User: How does this starting nanobody sit on its target, a KilA-N domain-containing protein from Enterobacterales?

Target: MSTALIILNGVKISTDKQGRYRLNDLHKASGGEAKHQPSLWSTNQQTQALVDLLKKETLGNPIVSIEGRKGGTYACKELVYAYAMWISPEFHLHVIRTFDAVIMSEYKAKQD

Nanobody: EVQLVESGGGLVQAGGSLRLSCVASGIDLRISIVAWYRQPPGNERDWVATIVRGSPIYADSVKGRFTVSRDNAKNTLYLQMNSLEPEDTATYYCWDQIDDIWGQGTLVTVSS

In silico complex, binder last:
């Protein structure tokens, strides 16, 4: 199933085949500051606790790291929101509103 | 059918101001994600600003000089450009991210 196009601040947010979003693209969209690298966020204790909760609720892995040229950290929508808040409240709101607008457009199309 | 029509481009001296309009048909700008891009002569399109839910975000190169606003009654998006510089010379496009529809563009030329 294809995932709708998400663009934040001129940066396309890549997805994997399971519809998870590349956090490295969100990092770029947020300004690319070193202190906001996804690896720093993904290894903190509160993030790991959230990942554990998500694993209990679903059968899939909510976050994966891939090496190589198109590698990066790919995360489900809930973790995207948490990452965005970790960066800043302003970025968090922008991400939520963007995802909401895209999701709402898909939802209306399916109900027709 | 979805259509975006830009207007308001022209020749202006450095330091001047210009307001661009993007009139939308077949889409509701209140619920879409709409962006301004510009294409300088001989270059690729560059992101300028995005508005979602009335919340604008700007590229660093235009922050403080450009303002995006929306007139819901006219279903029109505006780009107010102040303190224009020669490097702002470009064809300006509005883009509806949800429908992946571009306008035809409007040329802005800033002379020194």
């Amino acid at each position: 199933m294809s995932t709708a196009l998400i663009i934040l601040n001129g940066v396309k947010i890549s997805t994997d085949k399971q519809g998870r979003y590349r956090l490295n693209d969100l990092h770029k969209a947020s300004g690319g500051e070193a202190k906001h690298q996804p690896s720093l966020w993904s290894t903190n204790q509160q993030t790991q606790a959230l990942v554990d909760l998500l694993k209990k609720e679903t059968l899939g892995n909510p976050i994966v790291s891939i090496e190589g040229r198109k590698g990066g950290t790919y995360a489900c929508k809930e973790l995207v929101y948490a990452y965005a808040m970790w960066i800043s409240p302003e970025f968090h709101l922008h991400v939520i509103r963007t995802f909401d607008a895209v999701i709402m457009s898909e939802y209306k199309a399916k109900q027709d | 059918e979805v259509q975006l029509v830009e207007s308001g481009g022209g020749l202006v001296q450095a330091g001047g101001s210009l307001r661009l309009s993007c009139v939308a048909s077949g889409i509701d700008l209140r619920i879409s994600i709409v962006a301004w891009y510009r294409q300088p002569p001989g270059n690729e399109r560059d992101w300028v600003a995005t508005i979602v839910r009335g919340s604008p975000i700007y590229a660093d190169s235009v922050k403080g000089r450009f303002t995006v606003s929306r007139d819901n009654a006219k279903n029109t998006l505006y780009l107010q450009m102040n303190s224009l510089e020669p490097e702002d010379t470009a064809t300006y496009y509005c883009w509806d991210q949800i429908d992946d529809i571009w306008g035809q563009g409007t040329l802005v030329t800033v002379s020194s």

Expert: All structures and effects on binding here are computational calls from a model of the interface, not measurements. Numbering runs sequentially along each chain, without an antibody scheme.

The nanobody's Ile33, Val52, Ile57 and Ile98 lie along a target helix spanning His94 to Ser105, and its Arg53 forms a salt bridge with Asp100 there. Its Trp95 and Gln97 meet Ile7 in a target loop, while framework Trp47 covers that loop's Asn9 and Gly10.

User: What if the nanobody takes Arg53Asn, replacing the partner of target Asp100?

Expert: The candidate scores below the baseline, which remains the starting design, and has no reliable pose. Short, neutral asparagine cannot form the salt bridge, a likely cost.

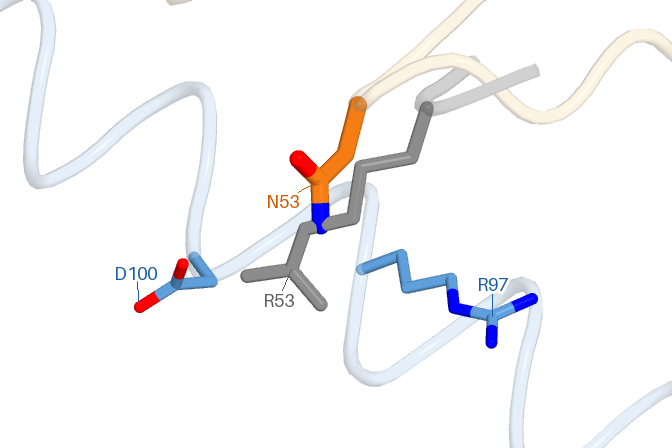
Arg53Asn near target Arg97 and Asp100, with the old side chain gray, the new one orange and target residues blue. The close-ups each come from a single predicted structure, whose polar contacts are dashed; only those that persist from model to model count as bonds in the text.

User: And Ile33Gln, Arg53Asn, Ser55Tyr and Ile98Leu together?

Expert: Besides the Arg53 bridge, Ile33 contacts target Thr98 and Ala101, Ser55 grazes Arg97, and Ile98 meets Val102 and Ser105. This scores below the baseline, its placement uncertain. Arg53Asn already hurts alone, so the others cannot be judged.

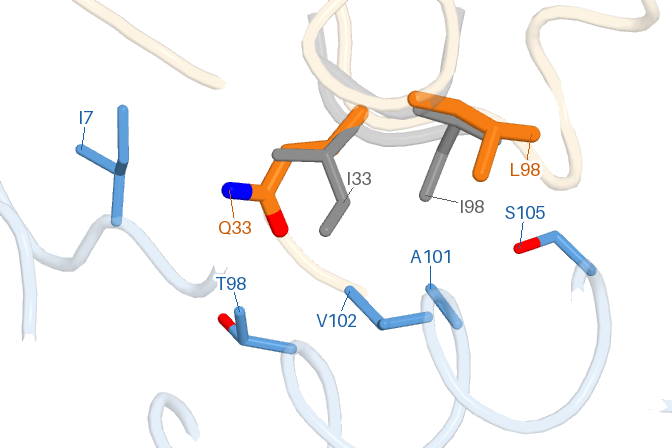
Ile98Leu and Ile33Gln, overlaid on the baseline pose, near target Thr98, Ala101 and Val102.

User: The nanobody's Gln97 rests against target Ile7. What about Gln97Phe?

Expert: It scores below the baseline, and the model cannot settle on a pose. A rigid ring may fit poorly beside the loop.

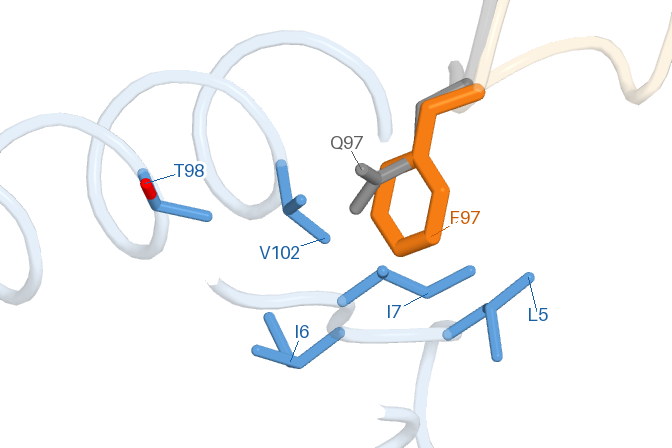
Gln97Phe, overlaid on the baseline pose, near target Leu5, Ile6 and Ile7.

User: And Gln97Tyr, at that same Ile7 contact?

Expert: Tyrosine also scores below the baseline, with no dependable pose. A hydroxyl brings no rescue, suggesting the ring's shape is the difficulty.

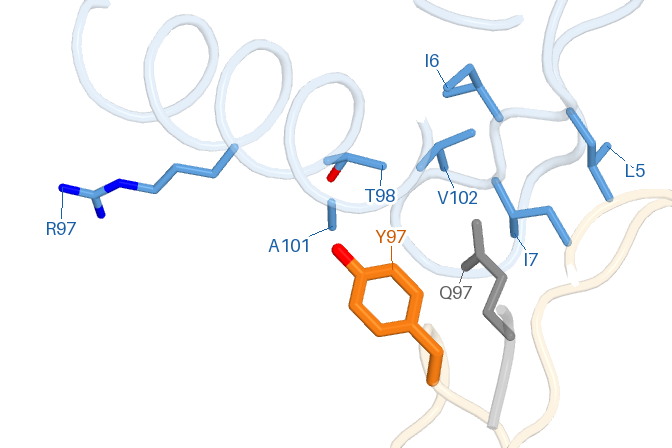
Gln97Tyr near target Leu5, Ile6 and Ile7.

User: How about Ile33Gln, Val52Pro, Arg53Lys and Ser55Glu?

Expert: The originals touch target Thr98 and Ala101, Arg97, Asp100 and, lightly, Arg97, respectively. The combination scores below the baseline and is not convincingly placed. Lysine keeps the positive charge, but its effect is inseparable from the rest.

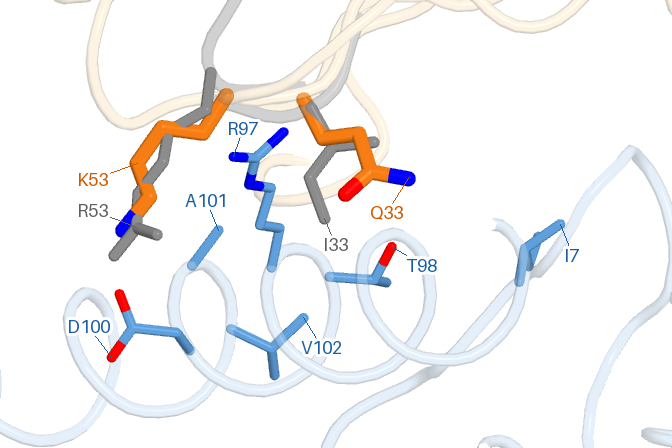
Ile33Gln and Arg53Lys, overlaid on the baseline pose, near target Thr98, Asp100 and Ala101.

User: Ile31 in CDR1 just brushes target Ala101. What does Ile31Tyr do?

Expert: It scores about level with the baseline and is not kept. Tyrosine finds no lasting partner, and there was probably little to lose.

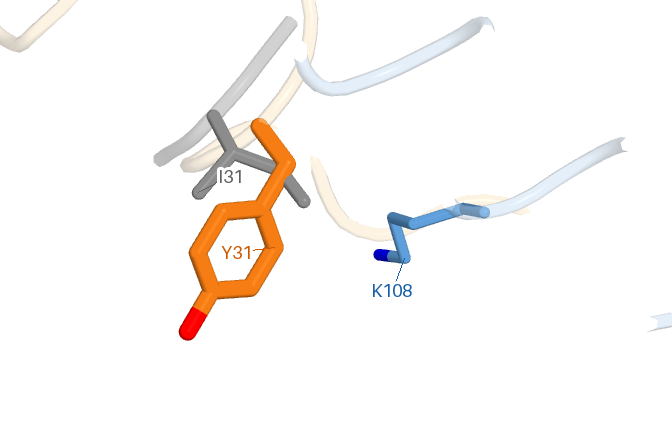
Ile31Tyr near target Lys108.

User: What about Trp95Tyr, where tryptophan leans on target Ile7?

Expert: This scores above the baseline and replaces it. Tyr95 only skims target Leu5 and Ile7, so the contacts don't explain the gain, though a smaller ring might let its neighbors settle.

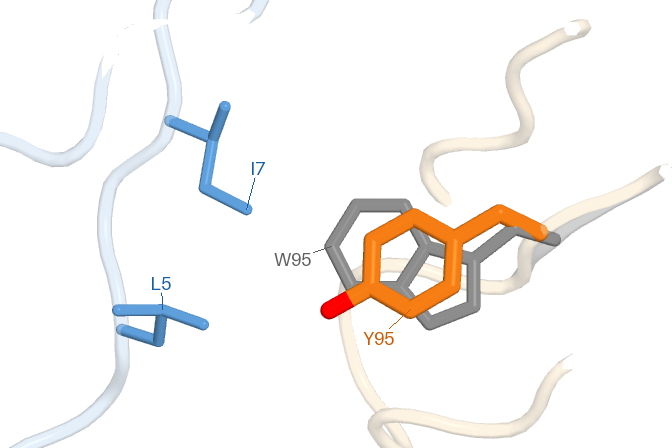
Trp95Tyr near target Leu5 and Ile7.

User: And Ile31Glu?

Expert: In the current baseline, Ile31 lies against target Lys108. The candidate scores above the baseline and is carried forward. Glu31 forms a salt bridge with that lysine, plausibly supplying the charge complement that isoleucine and tyrosine lack.

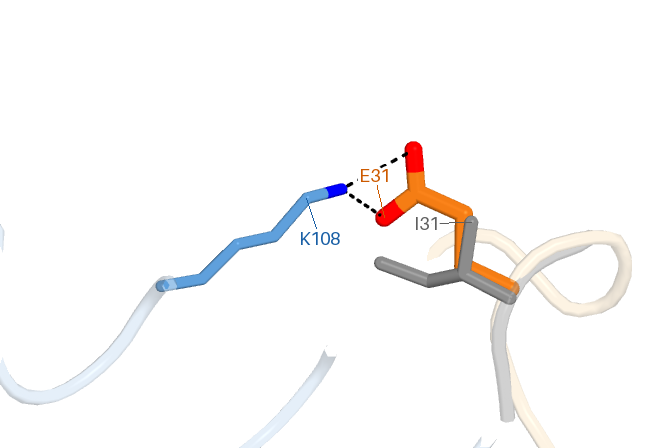
Ile31Glu near target Lys108.

User: What happens with Ile33Ala, Ser55Thr, Tyr58Leu and Gln97Tyr?

Expert: Ile33 covers target Thr98 and Ala101, and Tyr58 has no stable contact. Ser55 now hydrogen-bonds to target Arg97, and Gln97 to the backbone of target Ile7. The set scores far below the baseline, without a trustworthy pose. Losing that backbone bond and shrinking Ile33 could both contribute.

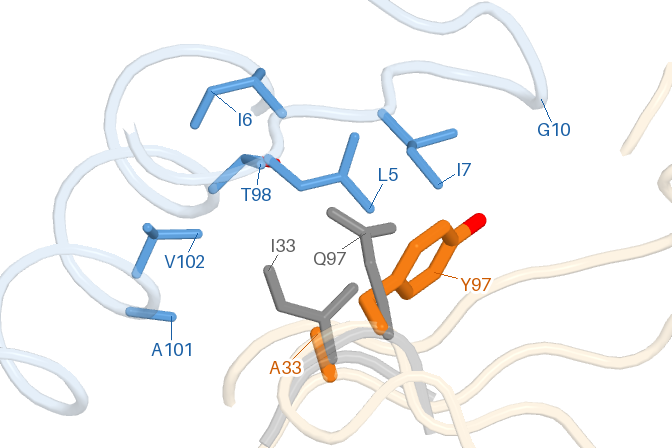
Gln97Tyr and Ile33Ala, overlaid on the baseline pose, near target Ile7, Thr98 and Ala101.

User: Glu31 pairs with target Lys108, and Ile98 sits against Val102 and Ser105. What about Glu31Gln with Ile98Tyr?

Expert: The pair scores far below the baseline, and the pose becomes doubtful. Removing the charge or crowding the helix with a ring could be responsible.

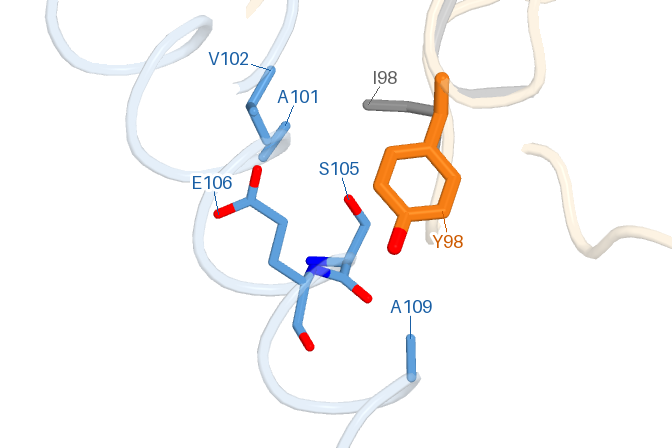
Ile98Tyr, overlaid on the baseline pose, near target Val102 and Ser105.

User: And Ile98Asn alone, facing that Val102 and Ser105 patch?

Expert: It scores far below the baseline, with no clear placement. A polar amide is probably a poor substitute for isoleucine's hydrophobic contact with valine.

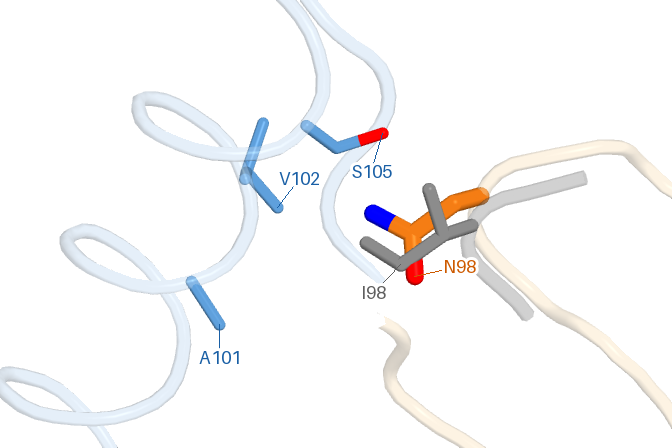
Ile98Asn near target Ala101, Val102 and Ser105.

User: What about Ile33Glu with Ile98Val?

Expert: Those isoleucines together cover target Thr98, Ala101, Val102 and Ser105. This candidate scores far below the baseline and cannot be placed reliably. Putting a charge on a largely nonpolar surface may be costly, though valine's shorter reach could matter too.

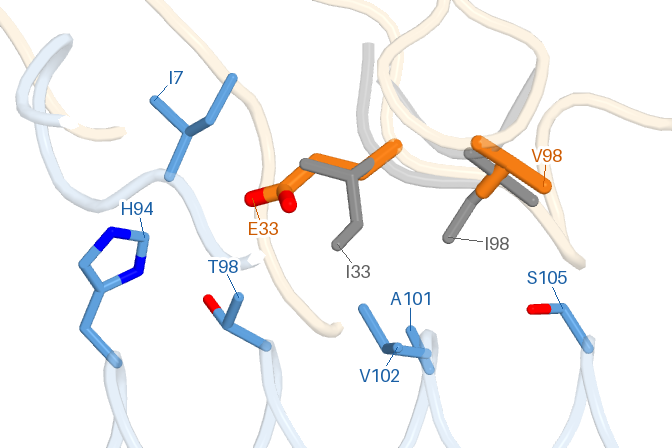
Ile98Val and Ile33Glu, overlaid on the baseline pose, near target Thr98, Ala101 and Val102.

User: Thr50 makes no lasting contact, and Ile57 touches target His94. How do Thr50Val and Ile57Met fare?

Expert: They score above the baseline, and both are kept. Met57 reaches target Asn9 and Glu90 as well as His94, while Val50 grazes Asn9 and His94. The hydrogen bond to target Arg97 passes from Ser55 to the Arg53 backbone. Broader packing between loop and helix may explain the gain.

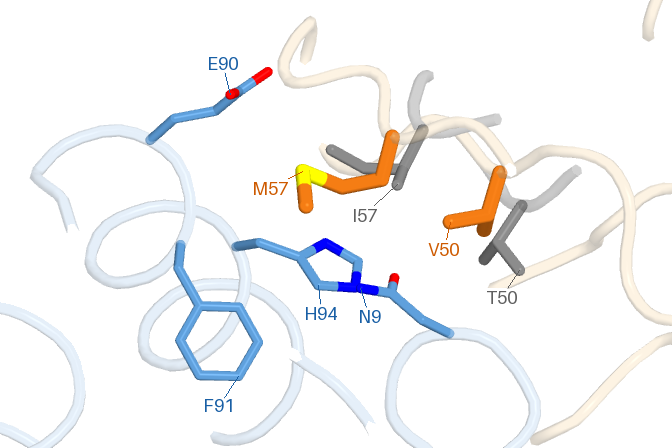
Ile57Met and Thr50Val near target Asn9, Glu90 and His94.

User: And Glu31Val with Gln97Arg, replacing the partners of target Lys108 and the Ile7 backbone?

Expert: That scores far below the baseline, leaving no credible pose. Two polar anchors change together, and either might account for it.

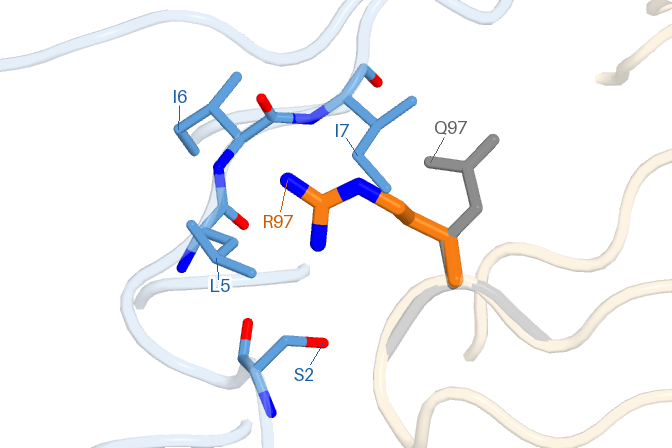
Gln97Arg, overlaid on the baseline pose, near target Leu5, Ile6 and Ile7.

User: Met57 spans target Asn9, Glu90 and His94. What does Met57Ile do with Val50 retained?

Expert: It scores below the baseline. Isoleucine touches only His94, and the Arg97 hydrogen bond returns to Ser55. Small packing gains by Glu31 and Tyr95 don't compensate, suggesting that methionine's flexible reach itself contributes.

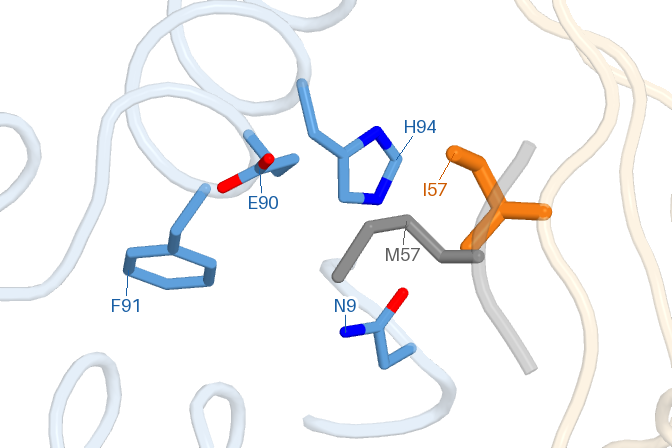
Met57Ile near target Asn9, Glu90 and His94.

User: Leu29 has no regular partner, and Gly54 skims target Arg97. What about Leu29Val with Gly54Glu?

Expert: The score is essentially unchanged, so the baseline stays. Neither new residue holds a target contact, and the Arg97 hydrogen bond merely shifts from the Arg53 backbone to Ser55.

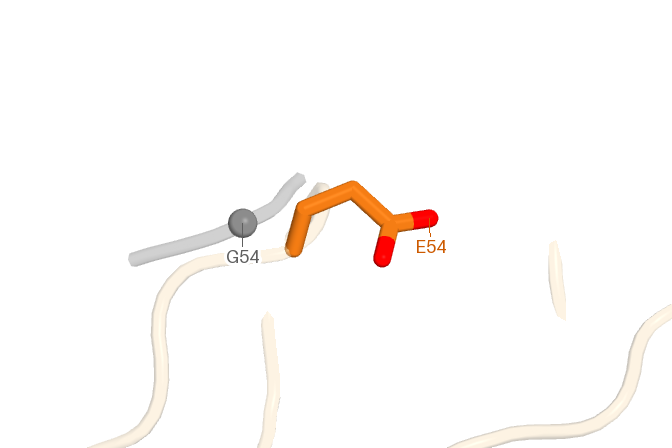
Gly54Glu, with no target residue close enough to be drawn.

User: And Arg53Phe?

Expert: Arg53 bridges to target Asp100. It also lies against Arg97, despite their like charges, and hydrogen-bonds to it through the backbone. The mutation scores below the baseline. Phenylalanine keeps that bond and contacts Arg97 and Ala101, but loses the salt bridge. As with asparagine, the missing charge pair is the likely cost.

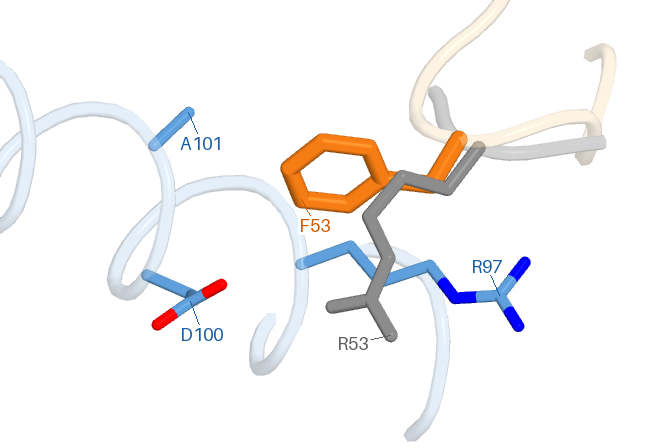
Arg53Phe near target Arg97, Asp100 and Ala101.

User: What about Leu29Val, Val34Leu, Gly54Glu and Pro56Ile?

Expert: Leu29 and Val34 have no consistent target contacts, while Gly54 brushes Arg97 and Pro56 brushes Glu90. This candidate scores above the baseline and takes over. Glu54 now forms a salt bridge with target Arg97. Ser55 meets His94 and takes the Arg97 hydrogen bond from the Arg53 backbone. Ile56 still only grazes Glu90, and Val29 and Leu34 make no steady contact.

Leu29Val and Gly54Glu were neutral as a pair, so Val34Leu, Pro56Ile or both seem necessary, perhaps by reshaping CDR2 so that Glu54 can reach.

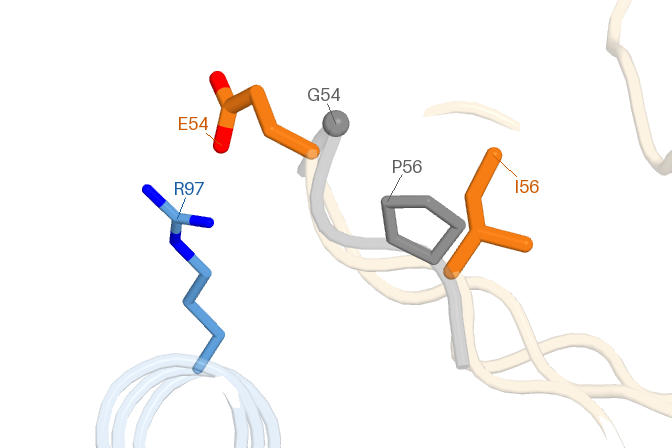
Gly54Glu and Pro56Ile near target Arg97.

User: Which design is best overall?

Expert: That one, which scores far above the start and has a confidently predicted interface. It carries Leu29Val, Ile31Glu, Val34Leu, Thr50Val, Gly54Glu, Pro56Ile, Ile57Met and Trp95Tyr.

Final design: EVQLVESGGGLVQAGGSLRLSCVASGIDVRESILAWYRQPPGNERDWVAVIVRESIMYADSVKGRFTVSRDNAKNTLYLQMNSLEPEDTATYYCYDQIDDIWGQGTLVTVSS

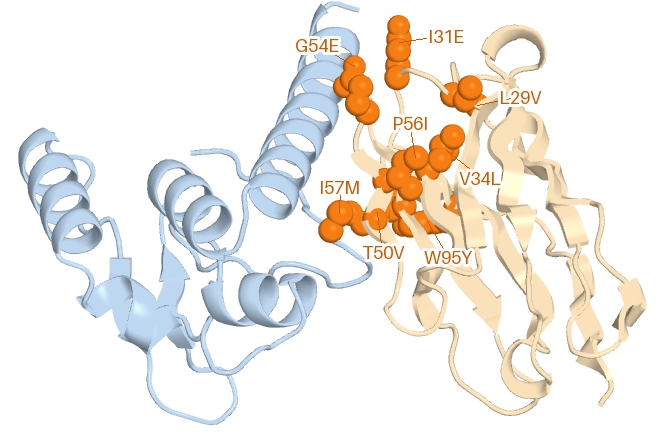
The final complex, with the target pale blue, the nanobody pale orange and side chains that differ from the start as orange spheres.

User: What does this target want from a binder?

Expert: The predictions favor hydrophobic cover along its helix: nanobody Ile33 on Thr98 and Ala101, Ile98 on Val102 and Ser105, and a long, flexible Met57 spanning His94, Glu90 and Asn9. At the target's loop, they favor Gln97 bonding to the Ile7 backbone and tyrosine over tryptophan at nanobody position 95, with Trp47 remaining on Asn9 and Gly10.

Acidic side chains suit the target's positive charges: Glu31 for Lys108, and Glu54 for Arg97 when the surrounding residues allow it, with Val52 and Ser55 alongside. Arginine is preferred at nanobody position 53, although its Asp100 bridge is not among the final design's main contacts.

The predictions argue against aromatic rings at nanobody position 97, asparagine at 98, and asparagine or phenylalanine at 53. Replacing Ile33 also looks risky, though that evidence comes only from combined mutations.